Client: The target is a bacterial Lcl C-terminal domain-containing protein: MKKWVAISLLLLFSMGCSATKEVQVKEIGRTQRFVAYDNGIVKDLTTGLMWAAEDNGGAITWDEAKTYCRNYRVGGYEDWRMPTTEELKGLYNPRFRDPYPLAEGCKGVCHITRFIQLSCCPVWSWDGISEVETFFHFNLGPADWRDQSLETNHPRALPVRNN
The starting nanobody, numbered sequentially, is: QVQLQESGGGLVQAGGSLRLSCAASGQTGIINYMGWFRQAPGKEREFVALIFSIRGRTYYADSVQGRFTISRDNAETTVYLQMNSLKPEDTAVYYCAAEVVGPDSDEPGDVYWGQGTQVTVSS

Structure prediction before any mutation:
């Protein structure tokens, strides 16, 4: 477990480092479940996961999306990754409605927190099985046989990390 | 509960500029976005510009991109529309809109509208 407490009598010694990082990050929005920060991170208080506040903005292949997530550096973190399908399902709530305009060629309403801007509702996932490409569609949700016939929307990359 | 008051409309020659303002008042919820829509005679109301509170992201209709700029004050309760290089086809009633969400909610809020302000661009 990573420690969250820089402890001890050396706290005075480390104030400069901690203060620099924490002073630069400002909370800009909050619900009971989500906290949005000005550095482009959204923290999910229910799961403890940190999400990118926006996707990659356009169509992307699964392989490219995996690389995009691994190379993401927002907040100075180097452990961003492609989410699992279950992690994405955990963000889905049919009562949520993302009001942001979708990219050209994308349709529907993405049922995700207003703090995460999606340019299209399908998002690539990886469940740890090599060469098995999966995605979750934030318009259709977790259960629809027609999920397998999504012909017009290309999934996006949405980085996630463990806190 | 939320009241939107527009100002700054008027008559202007083609090529001219106008600046619209919209002030939100009332003690309710959180403004998620503010923006401008317009309605020309005999046409449906159409989107012009939006600015979102969370990150200040802005969006524009294609017909006004590069000519109009939406902005807000530091309190995020007043939104402005700077309209440059005006054309006769920009003639319309301009309506301010705001979506107000609950303070702890991700659910859709109510959308409030102003009374509208007339912009007339003469050739």
């Amino acid at each position: 477990m990573k420690k969250w407490v820089a402890i001890s009598l050396l706290l005075l010694f480390s104030m400069g480092c901690s203060a620099t990082k924490e002073v630069q990050v400002k909370e800009i929005g909050r619900t009971q479940r989500f906290v949005a920060y000005d550095n482009g991170i959204v923290k999910d208080l229910t799961t403890g996961l940190m999400w990118a506040a926006e996707d990659n903005g356009g169509a992307i292949t699964w392989d490219e999306a995996k690389t995009y997530c691994r190379n993401y550096r927002v907040g100075g973190y180097e452990d961003w990754r492609m989410p699992t399908t279950e992690e994405l399902k955990g963000l889905y709530n049919p009562r949520f409605r993302d009001p942001y305009p979708l990219a050209e060629g994308c349709k529907g309403v993405c049922h995700i927190t207003r703090f995460i801007q999606l340019s299209c509702c399908p998002v690539w996932s990886w469940d740890g099985i090599s060469e098995v490409e999966t995605f979750f569609h934030f318009n259709l949700g977790p259960a629809d046989w027609r999920d397998q016939s999504l012909e017009t929307n290309h999934p996006r990359a949405l980085p996630v990390r463990n806190n | 509960q939320v009241q939107l008051q527009e100002s700054g409309g008027g008559l202007v020659q083609a090529g001219g500029s106008l600046r619209l303002s919209c002030a939100a008042s009332g003690q309710t919820g959180i403004i998620n976005y503010m923006g401008w829509f317009r309605q020309a005679p005999g046409k449906e109301r159409e989107f012009v510009a939006l600015i979102f509170s969370i990150r200040g992201r802005t969006y524009y209709a294609d017909s006004v991109q590069g000519r109009f700029t939406i902005s807000r004050d530091n309190a995020e309760t007043t939104v402005y529309l700077q309209m440059n290089s005006l054309k006769p086809e920009d003639t319309a009633v301009y309506y301010c809109a705001a979506e107000v969400v609950g303070p702890d909610s991700d659910e859709p809020g109510d959308v409030y509208w102003g009374q509208g302000t007339q912009v007339t661009v003469s050739s």

Consultant: All structures and outcomes here are computed predictions rather than measurements.

Client: What does the mutant F52I/G102D do?

Consultant: It is predicted to improve binding and becomes the baseline. In the binder's CDR2, Phe52 lies against target Pro99, Tyr100 and Pro101, whereas the smaller Ile keeps only Tyr100. In CDR3, Asp102 grazes target Arg114, where Gly had no stable contact. Elsewhere, binder Asp104 gains a backbone hydrogen bond with target Gln32, while binder Asp106 loses its bond to the Arg114 backbone. Neither substitution can be credited alone.

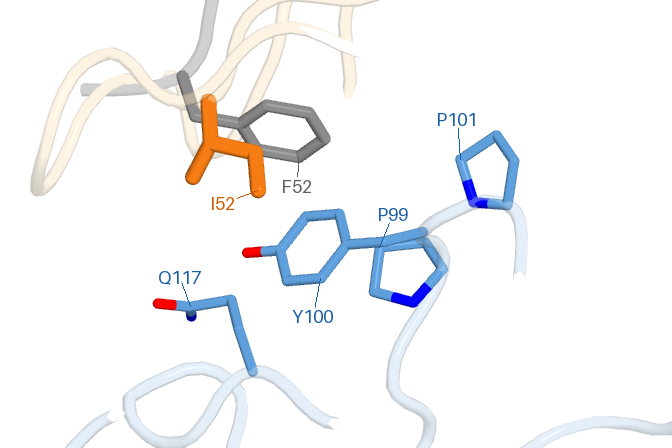
F52I beside target Pro99, Tyr100 and Pro101, with the old side chain gray, the new one orange and target residues blue. The close-ups each come from a single predicted structure, whose polar contacts are dashed; some don't hold up in repeat predictions, and the text doesn't count them.

Client: How about S105G/D106A, both in CDR3?

Consultant: Computed binding goes down sharply. In the baseline, binder Ser105 hydrogen-bonds through its backbone to target Arg114, while binder Asp106 bonds to Thr31 and Thr113 and nestles against Phe34 and Phe96. Ala cannot make those side-chain bonds, and Gly may loosen the loop. The mutant has no reliable placement, so these explanations are inferences.

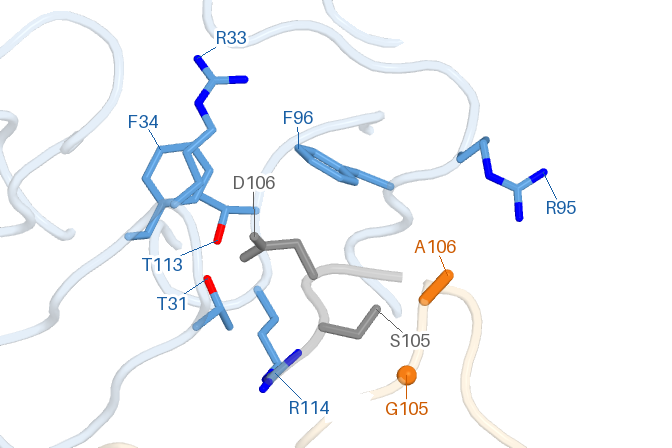
S105G/D106A, overlaid on the baseline pose, near target Thr31, Phe34, Thr113 and Arg114.

Client: And R55E/P103M?

Consultant: This mutant is far inferior by the score, with no dependable pose. The binder's Arg55 rests on target Ile28 and hydrogen-bonds to Gln117 and the Phe115 backbone. Glu reverses its charge and cannot donate such bonds. Binder Pro103 only skims target Arg30, Thr31 and Arg114, though its ring may help shape CDR3.

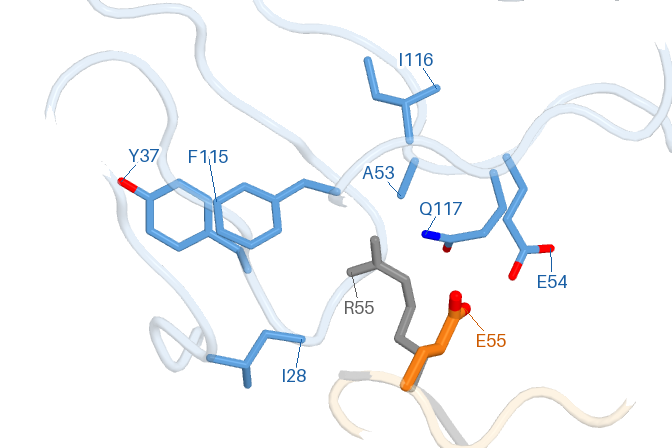
R55E, overlaid on the baseline pose, with target Ile28, Phe115 and Gln117.

Client: What happens with N32M/D106Y?

Consultant: The pair is predicted to be very harmful, and its position on the target is uncertain. In CDR1, binder Asn32 hydrogen-bonds to target Tyr100 and touches Arg114; Met lacks its polar amide. Tyr106 puts a bulky ring where a small carboxylate bonded to the target's threonines, which plausibly crowds the site.

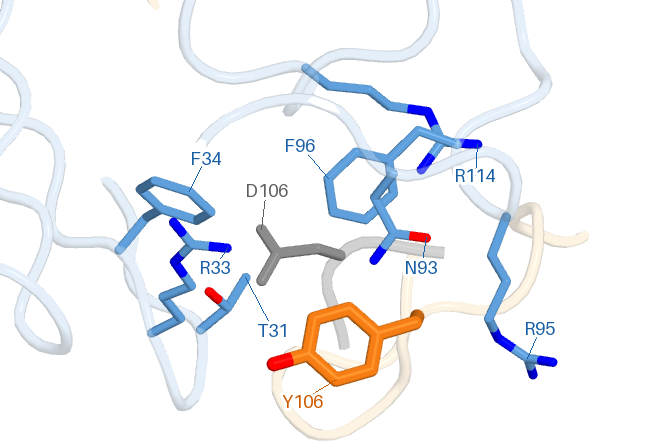
D106Y among target Thr31, Phe34, Phe96 and Arg114.

Client: What of D102P/P108V?

Consultant: It is more likely to bind, by the model, and takes over as the baseline. Binder Val108 keeps the contact Pro had with target Arg97 and adds a backbone hydrogen bond with Arg95. Unlike Pro, Val has a backbone NH to donate, which may explain that bond. Pro102 brushes target Arg114 just as Asp did. Meanwhile, binder Ile52 reaches target Pro99, and binder Arg57 and Tyr59 bond to Gln117 in place of Arg55.

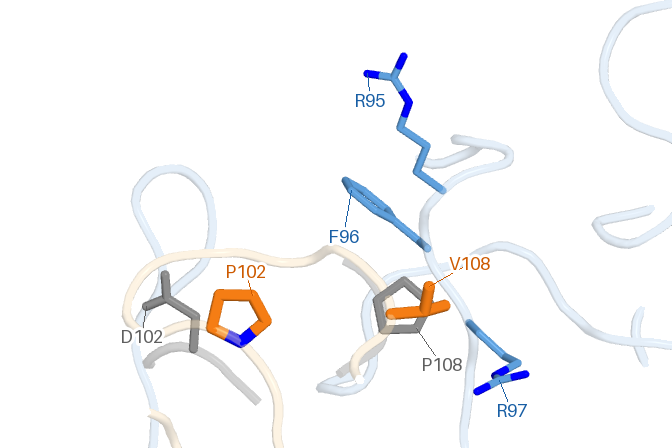
D102P/P108V, shown with target Arg95, Phe96 and Arg97.

Client: How does R55K/E99L compare?

Consultant: It is predicted to impair binding severely and finds no convincing pose. Binder Arg55 now lies along target Ile28 and hydrogen-bonds to the Tyr37 backbone. Lys keeps the charge but lacks the reach and flat guanidinium group. In CDR3, binder Glu99 forms a salt bridge with target Arg97, which Leu cannot. Either loss could matter.

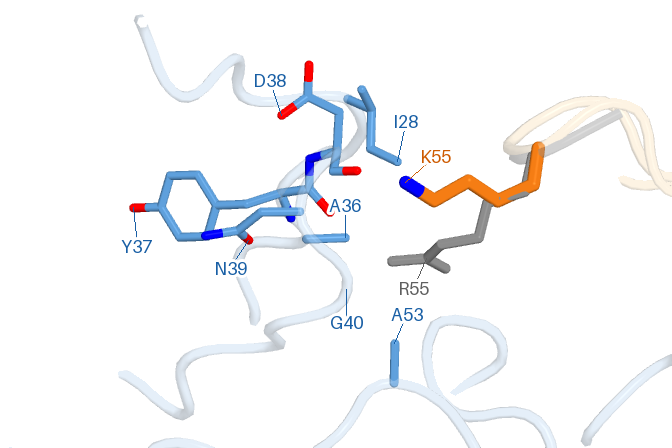
R55K, overlaid on the baseline pose, near target Ile28 and Tyr37.

Client: What about I54L/P102D?

Consultant: Computed binding goes up, so both substitutions are carried forward. The binder's Leu54 covers target Ile28 and Phe115, as Ile did, and the restored Asp102 still only grazes Arg114. Leu might fit that hydrophobic patch better, or Asp might suit the nearby positive charge, but the unchanged contacts do not explain the gain.

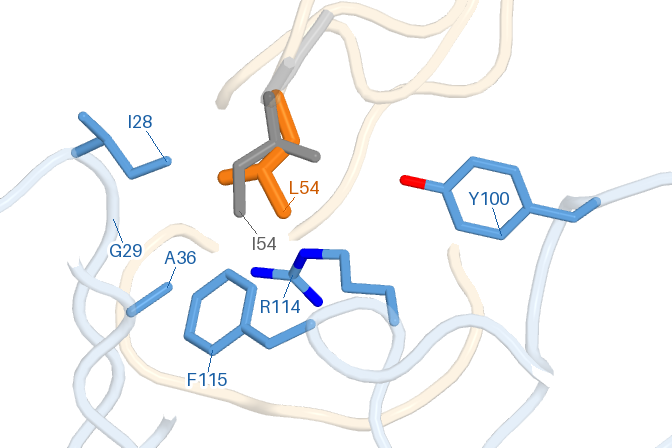
I54L next to target Ile28 and Phe115.

Client: And I52F/E107A?

Consultant: This one is much less likely to bind, by the model, and cannot be placed with confidence. Binder Ile52 sits against target Pro99 and Tyr100, where Phe also fitted in the starting design. I therefore suspect Ala107 more: the binder's Glu107, in CDR3, forms a salt bridge with target Arg95 and leans on Phe96, and Ala has neither its charge nor its length.

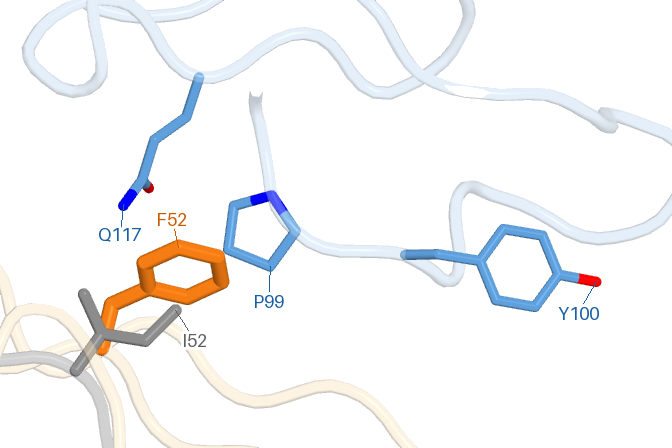
I52F beside target Pro99, Tyr100 and Gln117.

Client: What does D106I/E107W give?

Consultant: A large drop in computed binding, without a trustworthy pose. Two neighboring binder acids become hydrophobic, removing the groups that bond to target Thr31, Thr113 and Arg95. Although target Phe34 and Phe96 are close by, this region seems to need polar partners more than added bulk.

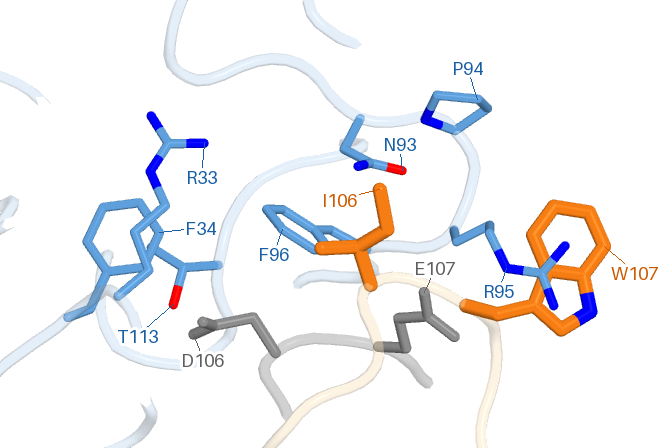
D106I/E107W, overlaid on the baseline pose, near target Phe34, Arg95, Phe96 and Thr113.

Client: How does L54V/R57T in CDR2 fare?

Consultant: By the score it is far inferior. Binder Val54 still touches target Ile28 and Phe115. Binder Arg57, however, formed a salt bridge with target Glu54 and a hydrogen bond with Gln117, and the short, neutral Thr makes no lasting contact. That loss is the likelier cause, and a new contact between binder Phe47 and target Pro101 does not compensate.

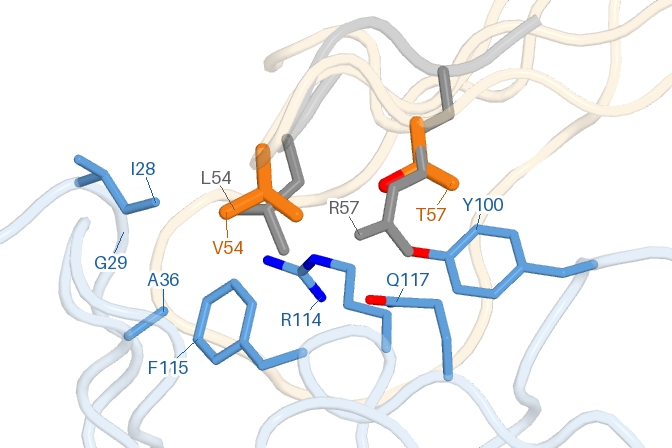
L54V/R57T with target Ile28, Phe115 and Gln117.

Client: And L54I/S105A?

Consultant: It is predicted to impair binding greatly, leaving the pose unresolved. Binder Ile54 met target Ile28 and Phe115 in earlier baselines, so suspicion falls on Ala105. Binder Ser105 bonds to target Arg114 through its backbone, which Ala retains, so the contacts offer no direct explanation. Perhaps the Ser hydroxyl supports the loop's shape.

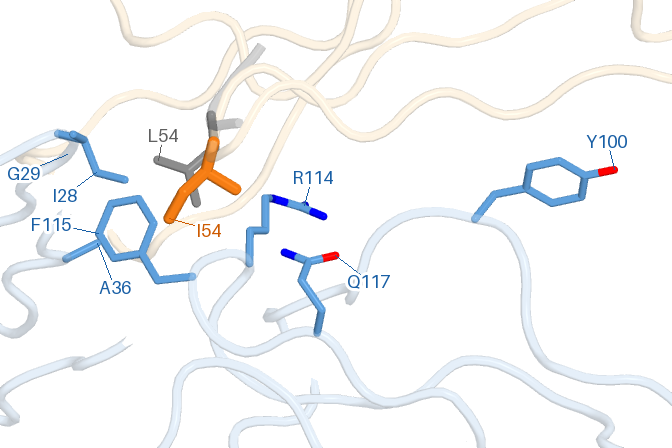
L54I near target Ile28, Gly29 and Phe115.

Client: What is the effect of V101Y/V108A in CDR3?

Consultant: It is predicted to be harmful, plainly though not drastically. Binder Tyr101 lies against target Arg114 as Val did, and Ala108 keeps both the Arg95 backbone bond and the Arg97 contact. The loop between them changes: binder Asp104, Ser105 and Asp106 lose hydrogen bonds to target Gln32, Arg114 and Thr113, respectively, while binder Pro103 picks one up with Gln32. The larger ring may be nudging the loop aside.

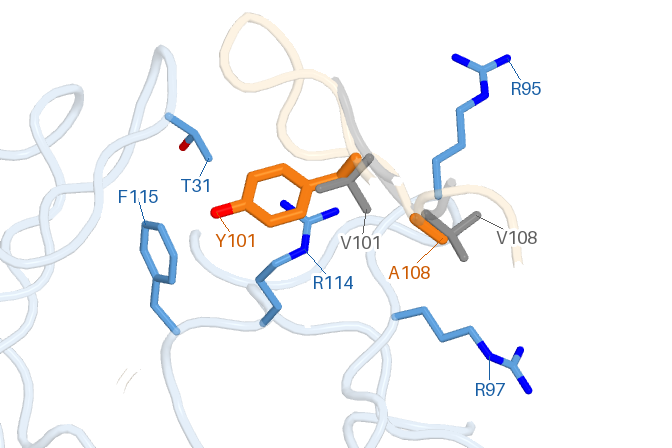
V101Y/V108A with target Arg95, Arg97 and Arg114.

Client: How about R57Y/V108D?

Consultant: Computed binding falls steeply, and no credible pose emerges. The binder's Tyr57 cannot replace the salt bridge to target Glu54. Binder Asp108 might seem a match for target Arg95 and Arg97, but it puts charge where Val made a nonpolar contact. Any benefit it has is hidden in this pairing.

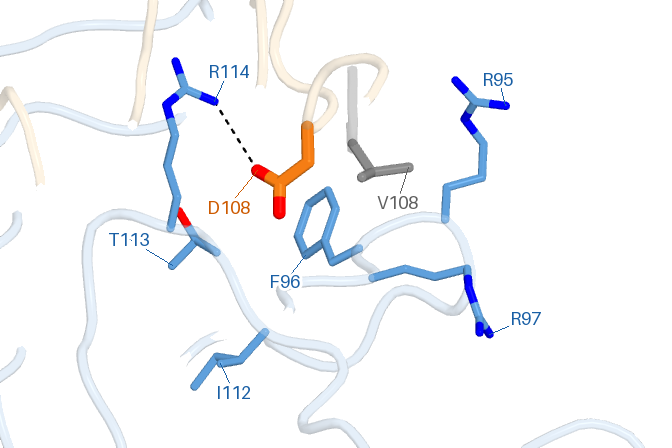
V108D near target Arg95, Phe96 and Arg97.

Client: What happens with L54I/E107V?

Consultant: The model makes it far less likely to bind. Binder Ile54 keeps the contacts with target Ile28 and Phe115. Binder Val107 still touches target Arg95 but gives up the salt bridge and the Phe96 contact. Nearby, binder Ser105 loses its bond to Arg114, and Asp106 trades its Thr31 bond for a salt bridge with Arg114. Losing Glu107 probably unsettles the loop.

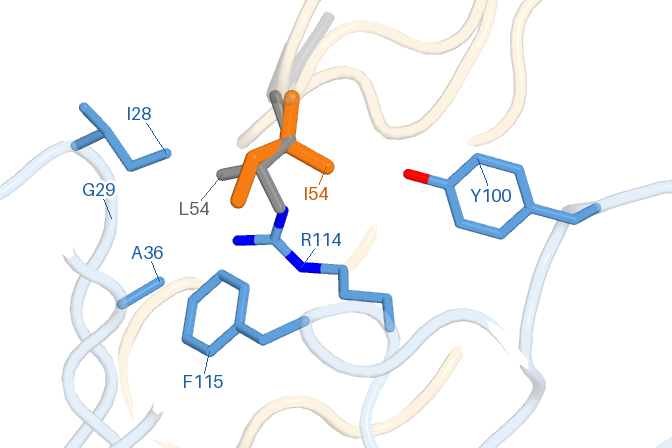
L54I alongside target Ile28, Ala36 and Phe115.

Client: And D104A/S105G?

Consultant: This pair is predicted to be strongly harmful, with no well-defined pose. Binder Asp104 and Ser105 bond through their backbones to target Gln32 and Arg114. Ala and Gly could do so in principle, so I infer that the original side chains help hold the backbone in position.

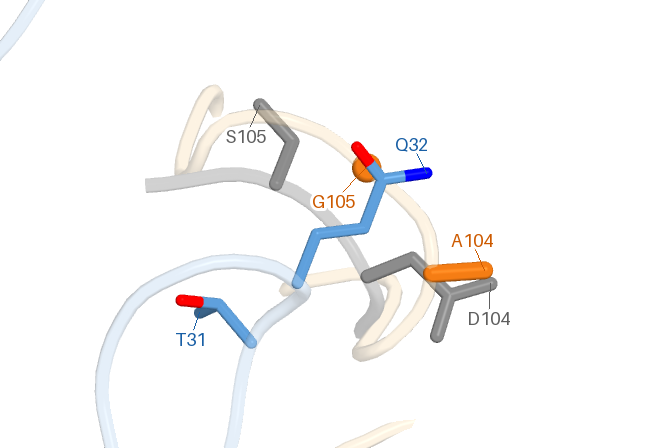
D104A/S105G near target Thr31 and Gln32.

Client: Which design is best overall?

Consultant: The baseline reached with I54L/P102D. It carries F52I/I54L/G102D/P108V relative to the start, is far superior by the score, and has a confidently predicted interface. Its sequence is: QVQLQESGGGLVQAGGSLRLSCAASGQTGIINYMGWFRQAPGKEREFVALIISLRGRTYYADSVQGRFTISRDNAETTVYLQMNSLKPEDTAVYYCAAEVVDPDSDEVGDVYWGQGTQVTVSS

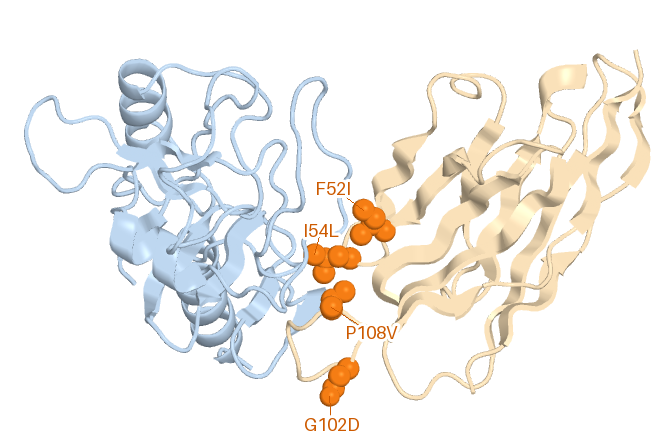
The final complex, with the target pale blue, the binder pale orange and side chains that differ from the start as orange spheres.

Client: So what does this target want from a binder?

Consultant: Substitutions came in pairs, so individual roles are inferred. In CDR2, the predictions favor hydrophobic Ile52 against target Pro99 and Tyr100, and Leu54 against Ile28 and Phe115. They favor long, positive side chains too: binder Arg55 reaching the target's Tyr37 backbone, and Arg57 reaching Glu54 and Gln117. Binder Tyr33 and Tyr59, never varied, lie against the target's Pro99 to Pro101 stretch.

In CDR3, they favor a polar, acidic loop. Binder Asp104 and Ser105 present their backbones to target Gln32 and Arg114, Asp106 bonds to Thr31 and Thr113, and Glu107 pairs with Arg95. Compact Val suits binder positions 101 and 108, the latter offering a backbone NH, while 102 accepts Asp or Pro.

The predictions argue against replacing either CDR2 arginine, swapping the CDR3 acids for hydrophobic residues, or trimming Ser105. Gains in computed binding come with modest changes that leave those residues in place.